# Reshaping a helical minibinder against an anti-sigma factor antagonist

The target was an anti-sigma factor antagonist from Umezawaea sp. Da 62-37: MSGDRSSALASTQVDLVQGVPVLRVIGEIDMTTSEMIRGTLLTCLDTAASTLVLDLNEVTFLASSGLALISEALGYADQRDIAFVVVAGDRSFLRLLQTTSLDELLTIYSGLDPAIAALHDMVATTSPLATGVPRTVE

The starting binder was an 85-residue, three-helix miniprotein: QLELIRRIFEAVMELLEQAAQSKSPKAQRLFRQLRRAYREYWAKLEEQYESGEGPDEDEEEELERLQRKYRRAIRELLRALRRAR

This is the structural model for those sequences.
């Protein structure tokens, strides 16, 4: 009965797509599923060499706890110099990101294929926050 | 729910503060402008949540104005950080 990769409302899958690790979330992201999804996401970031794609295109519902999760992941990835990319085409999800301006800080694609292509073009990826100045170490 | 939204705002603000501190005095000044805009916007959001009622037309227009000011401040700061395009 552990909080593993599945619950009644959500599941996660981790795949390598053309060498890029992709975490796909399926179902609902809310307060009842967010801790399980967070665990998998942070584990992916801990093991990633340089890139991670978070694919949300099979997410059917996204609550504010999901936005909190995404913002945490962005900070975590930035500290580790990981190119963190979000795949999300749902307009209601994109509008929700805009409320807090998280969309201005994220790299977002509407589909997985263009995200993968972009990451192959950016072998040494810089985050939207990077300016060529050394990063602040925690 | 309101607490979760506040934590998202604070995470965004923390990320931008750290980037500004490592960049330049200009970026630091722009971050302080952003923080003021954020505080005004958040205060209005919190007020409307505490009322328990949805916003009327005047309140909705004011929220949109504060959101635009907040988003503009973010964009100005990001430009000073010379985010890659």

The site was largely helical. The binder's first helix lay along a hydrophobic stretch that included target L67, L74, L102 and L105. Its third helix met a more polar edge, from target Q98 to the acidic D103 and E104.

All structures and binding outcomes here were computed, and none came from an assay. Each design was made from the best one so far, the incumbent, and compared with it.

## 1. K23->P/L81->I

Binder K23 only grazed target V133, and binder L81 had no stable contact. Predicted binding was essentially unchanged, and the starting design remained the incumbent. Neither new residue engaged the target, which probably explains why even proline was tolerated.

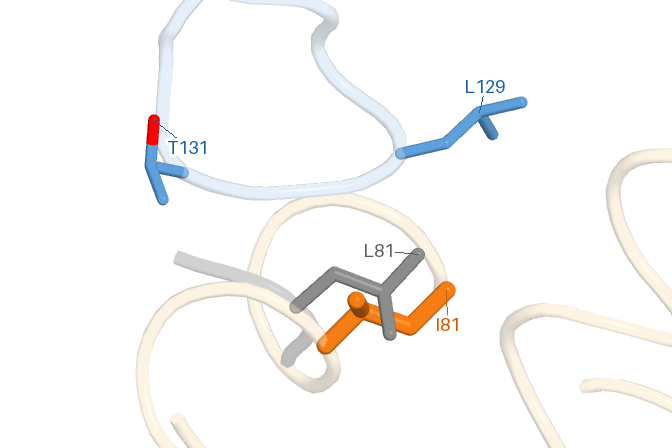
L81->I near target L129 and T131, with the old side chain gray, the new one orange and target residues blue. The close-ups each come from a single predicted structure, whose polar contacts are dashed; the text counts only contacts that most of the models share.

## 2. L4->M/I8->M/L16->I

On the binder's first helix, L4 touched target M31 and S65, I8 sat against target L67, A68 and T100, and L16 met target L105. The mutations were predicted to diminish binding sharply. No reliable pose emerged. All three positions stayed hydrophobic, suggesting that shape mattered on this face.

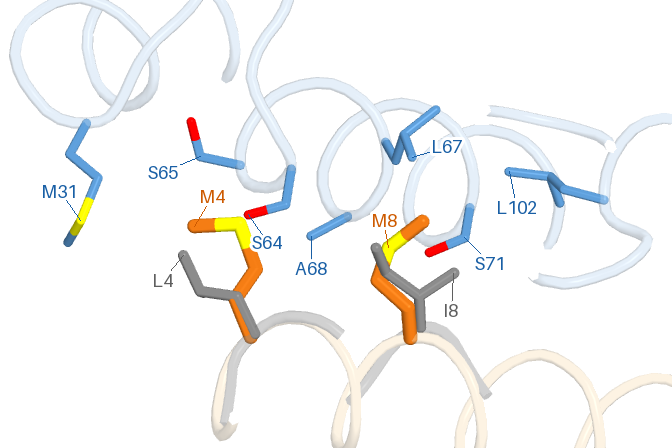
I8->M and L4->M, overlaid on the incumbent's pose, near target M31, S65, L67 and A68.

## 3. F9->V/S22->D/K23->D

Binder F9 rested on target T100, while S22 and K23 brushed target V133, S22 also skimming P134. This set was predicted to diminish binding, and its placement was uncertain. Valine may have been too short to replace the ring, although the added negative charges could also have contributed.

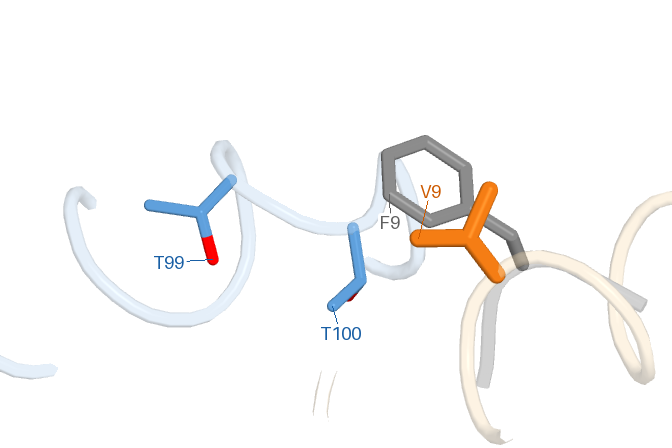
F9->V beside target T99 and T100.

## 4. I74->L/L78->F

Both original residues, on the binder's third helix, leaned on target E104. Replacing them greatly diminished predicted binding. Altered branching and a bulky ring may have fitted this edge poorly, but there was no dependable pose to check.

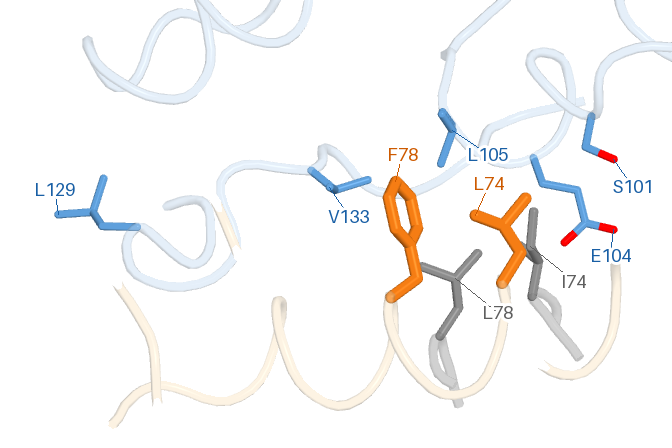
I74->L and L78->F with target S101, E104 and L105.

## 5. I8->L/I74->W

Binder I8 contacted target L67, A68 and T100, and binder I74 contacted target E104. The pair was predicted to diminish binding severely, leaving no convincing arrangement of the complex. Crowding by tryptophan was one plausible cause, though its effect could not be separated from the leucine's.

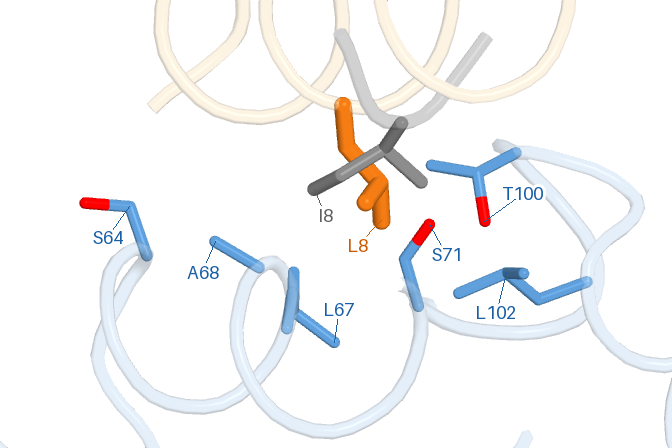
I8->L among target L67, A68, S71 and T100.

## 6. L16->Y/R82->F

Binder L16 lay against target L105, whereas R82 had no lasting partner. With aromatics at both positions, modelled binding was greatly diminished and the docking was unresolved. Position 16 seemed the likelier culprit, since it had been in the interface.

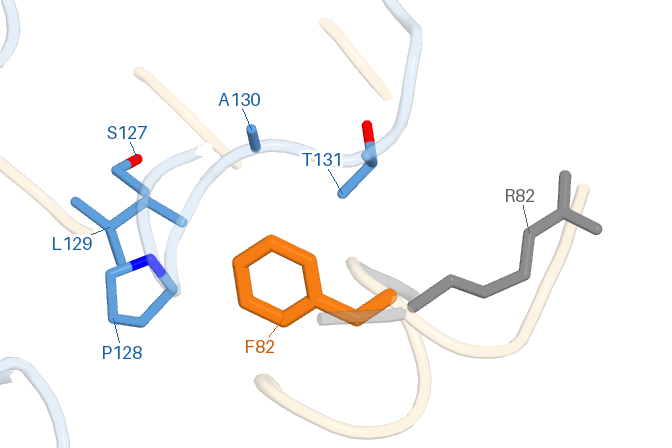
R82->F, overlaid on the incumbent's pose, near target S127 through T131.

## 7. I8->T/L15->Q/R82->L

Binder I8 sat on the target patch around L67, L15 reached target L74, G75 and L129, and R82 made no consistent contact. The combination was predicted to diminish binding steeply. The binder could not be placed reliably, perhaps because two hydrophobic contact residues had become polar and costlier to bury.

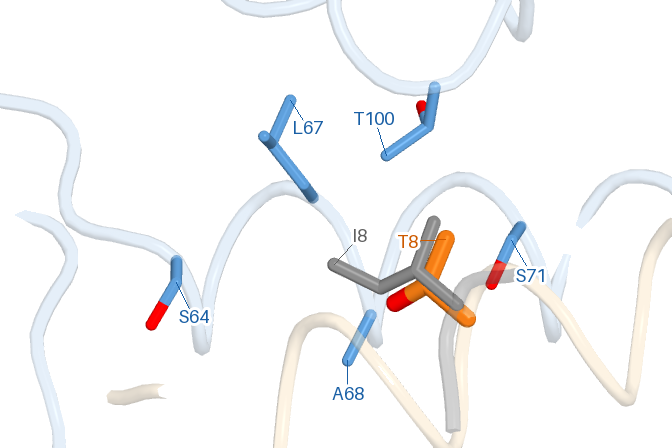
I8->T, overlaid on the incumbent's pose, near target L67, A68 and T100.

## 8. I8->A/Q18->R

Binder I8 touched target L67, A68 and T100, while Q18 had no stable partner. These mutations were predicted to boost binding greatly, and both were carried into a new incumbent.

The pose shifted. Binder A8 kept the contact with target L67, R18 formed a salt bridge with target D78 and lay against Q79, and binder A11 now met target S71. The smaller side chain may have let the helix settle while arginine secured it farther along, but neither mutation was tested alone.

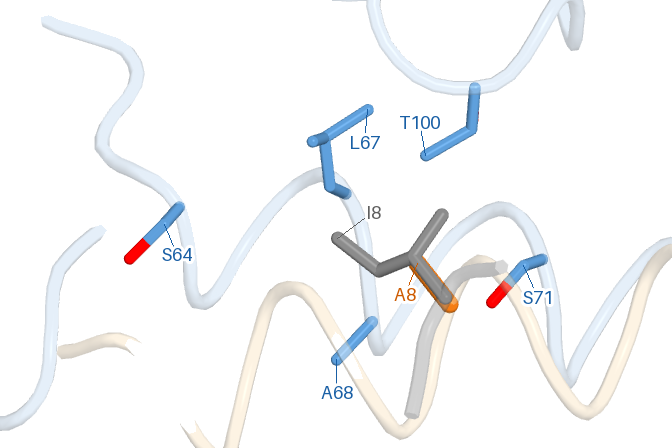
I8->A with target S64, L67, A68, S71 and T100.

## 9. I5->F/L15->Y/L78->V

In the new incumbent, binder I5 touched target S64, L15 touched target L74 and D78, and L78 touched target E104. Predicted binding was diminished, so design 8 stood.

Both rings added contacts: F5 reached target L67, and Y15 reached target G75 and L105. Binder V78, however, lost target E104 and only grazed L105. That loss on the third helix may have outweighed the gains on the first.

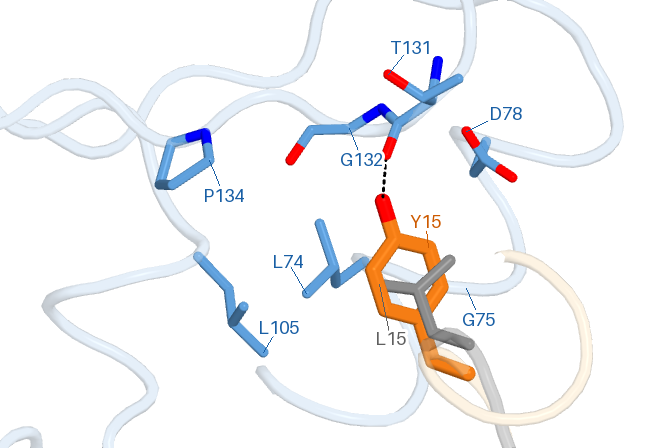
L15->Y near target L74, G75, D78 and L105.

## 10. F9->I/V12->D

Binder F9 covered target T100, and V12 nestled against target L102 and L105. The substitutions were predicted to diminish binding drastically, and no credible pose remained. Burying aspartate against two leucines was probably expensive, and losing the ring may have compounded it.

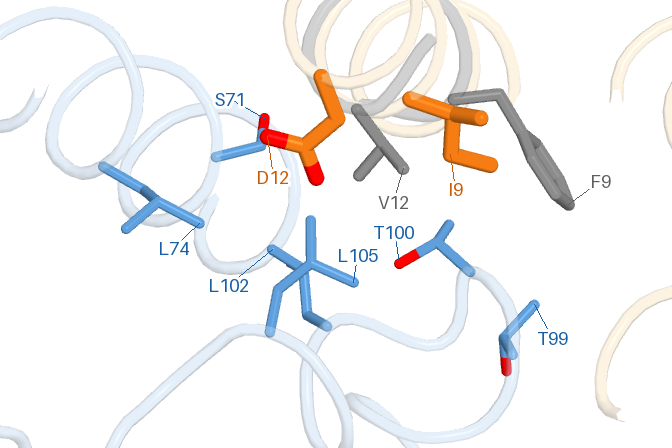
V12->D and F9->I, overlaid on the incumbent's pose, near target T100, L102 and L105.

## 11. F9->M/L16->D/L78->Q

Binder F9, L16 and L78 contacted target T100, L105 and E104, respectively. Changing all three heavily diminished computed binding and left the pose undefined. Exchanging two leucines for charged or polar residues likely weakened packing on both helices at once.

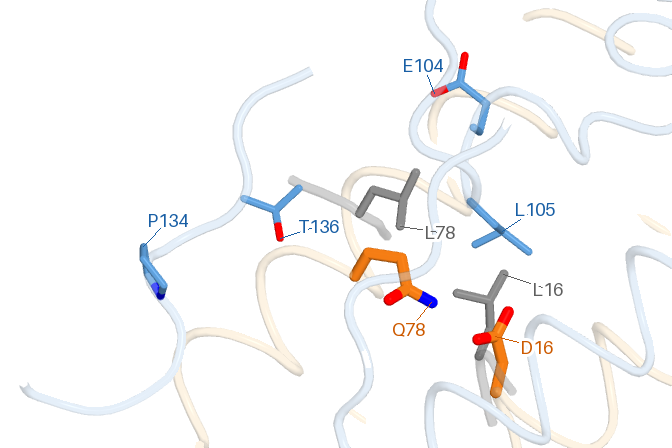
L78->Q and L16->D near target E104 and L105.

## 12. L4->I/A8->Y/R18->G

Binder L4 touched target M31, S64 and S65, A8 touched target L67, and R18 engaged target D78 and Q79. This design was predicted to diminish binding sharply, with no trustworthy pose. Tyrosine may have been too large for position 8, while glycine removed the salt bridge and could have loosened the helix.

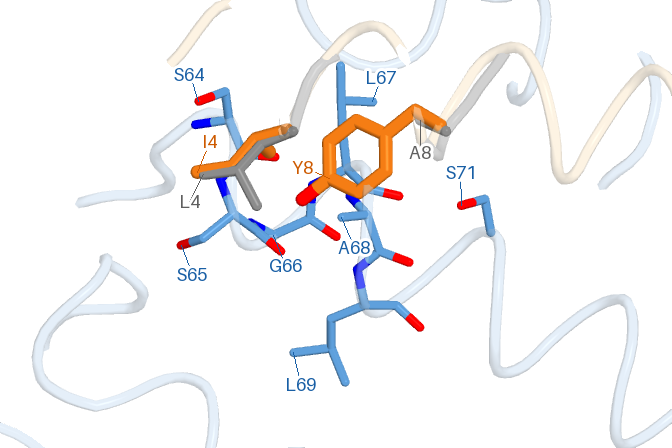
A8->Y and L4->I, overlaid on the incumbent's pose, near target S64, S65, L67 and A68.

## 13. F9->D/A11->H/L15->N

Binder F9 lay on target T100, A11 on target S71, and L15 on target L74 and D78. Binding was greatly diminished in the prediction, and the binder found no clear seat. Three polar replacements probably spoiled the first helix's hydrophobic face.

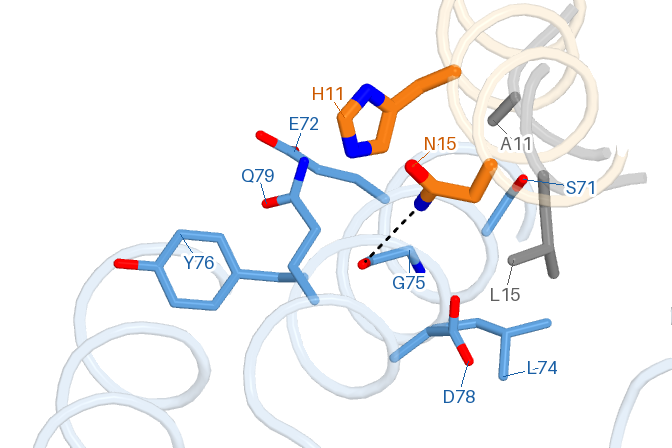
L15->N and A11->H near target S71, L74 and D78.

## 14. L15->Y/A19->K/I74->V

Binder L15 contacted target L74 and D78, A19 had no steady partner, and I74 contacted target S101, E104 and L105. Together the mutations were predicted to boost binding, and all three entered the incumbent.

Binder Y15 kept leucine's partners and added target L105, K19 formed a salt bridge with target D78, and V74 retained only target S101. Tyrosine had also appeared in design 9, which fared worse, so the new charge pair or the smaller valine may have made the difference.

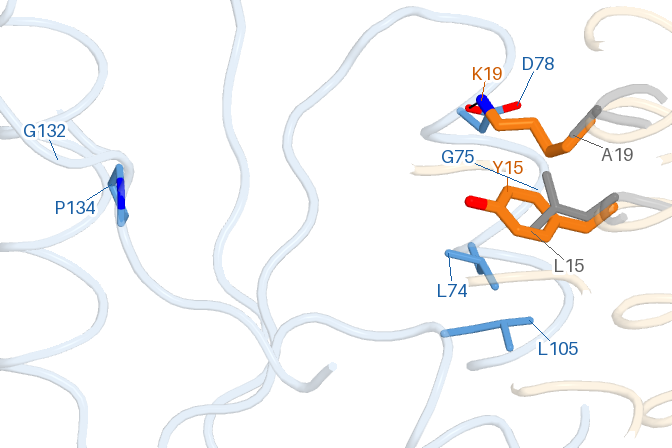
L15->Y and A19->K with target L74, D78 and L105.

## 15. Q1->D/L4->A

Binder Q1 skimmed target S64, and L4 rested on target M31, S64 and S65. The mutations left predicted binding about level and were not kept.

Binder D1 made a backbone hydrogen bond with target S64, while A4 kept both serines but lost M31. Binder I5 and R7 gained contacts with target S64 and A68, respectively, perhaps offsetting the missing leucine.

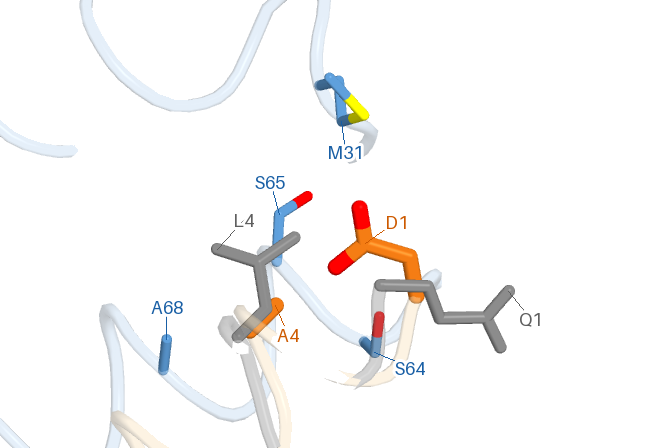
L4->A and Q1->D near target M31, S64, S65 and A68.

## 16. I5->F/A11->L/K44->Q

Binder I5 only brushed target S64, A11 touched target S71, and K44, on the second helix, had no persistent contact. No appreciable change in binding was predicted, so design 14 remained the incumbent.

Binder F5 spread over target L67, T99 and T100, and L11 met target S71 and E72. Binder A8 added target A68 and a backbone hydrogen bond with S71. The contacts did not explain why this brought no gain.

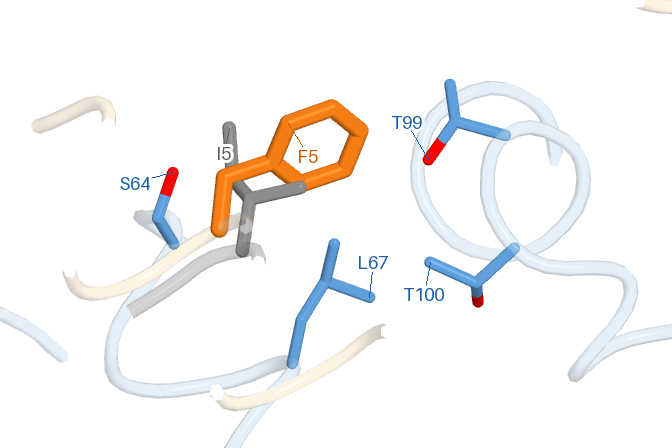
I5->F with target S64, L67, T99 and T100.

## 17. A11->V/R18->P

Binder A11 touched target S71, while R18 paired with target D78 and lay against Q79. The two mutations were predicted to boost binding, and both were kept.

The pose shifted again. Binder V11 contacted target L67, S71 and L102, whereas P18 had no stable contact. Binder L4 moved from target M31 and S65 to A63, L67 and L96, and binder A8 left target L67. Better hydrophobic seating plausibly outweighed the lost salt bridge and proline's usual cost to a helix, though proline may itself have encouraged the shift.

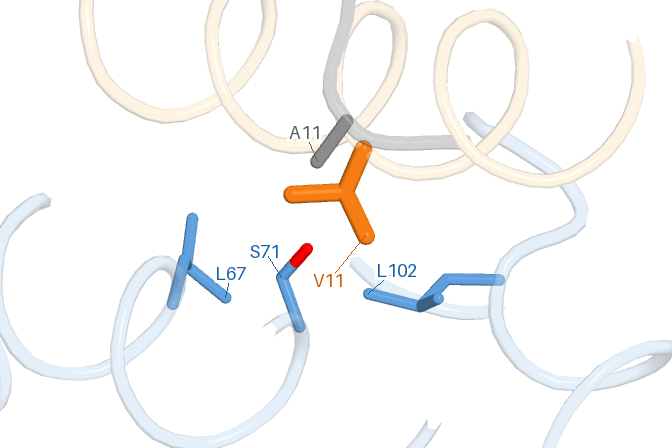
A11->V, with the previous binder overlaid on the new pose, near target L67, S71 and L102.

## The best design

Design 17 was the best overall, predicted to boost binding greatly over the start through I8->A/A11->V/L15->Y/Q18->P/A19->K/I74->V.

Its sequence was: QLELIRRAFEVVMEYLEPKAQSKSPKAQRLFRQLRRAYREYWAKLEEQYESGEGPDEDEEEELERLQRKYRRAVRELLRALRRAR

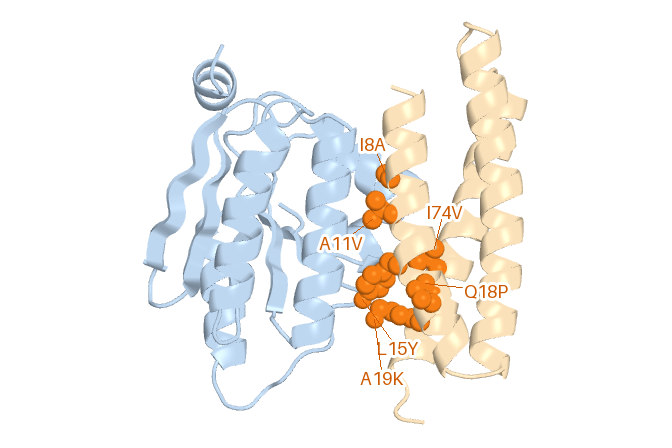
The final complex, with the target pale blue, the binder pale orange and side chains that differ from the start as orange spheres.

## What this target wants from a binder

The predictions favored a closely fitted hydrophobic face on the first helix, although mutations always came in groups, so individual preferences remain inferences. Binder L4 lay against target L67 and L96, a small A8 against L96 and T100, and F9 against T100. Compact V11 and V12 covered target L67, L102 and L105, while Y15 had room beside target L74 and L105. Every improved design also offered target D78 a positive charge, from binder position 18, 19 or both.

At the polar edge, the favored design kept binder Y41 against target T99 and Y70 hydrogen-bonded to the backbone of target T100. Binder R71 hydrogen-bonded to target Q98 and S101 and paired with D103 and E104, while binder R75 also paired with E104. Aliphatic side chains at binder positions 74 and 78 completed the packing.

The predictions disfavored designs that put polar residues at binder position 12, amides at 15, or bulky groups at 8 or 74, along with every design that replaced F9, L16 or L78. Extra contacts alone did not ensure better predicted binding; side chains sized to the surface, with complementary charges at its edges, appeared to matter more.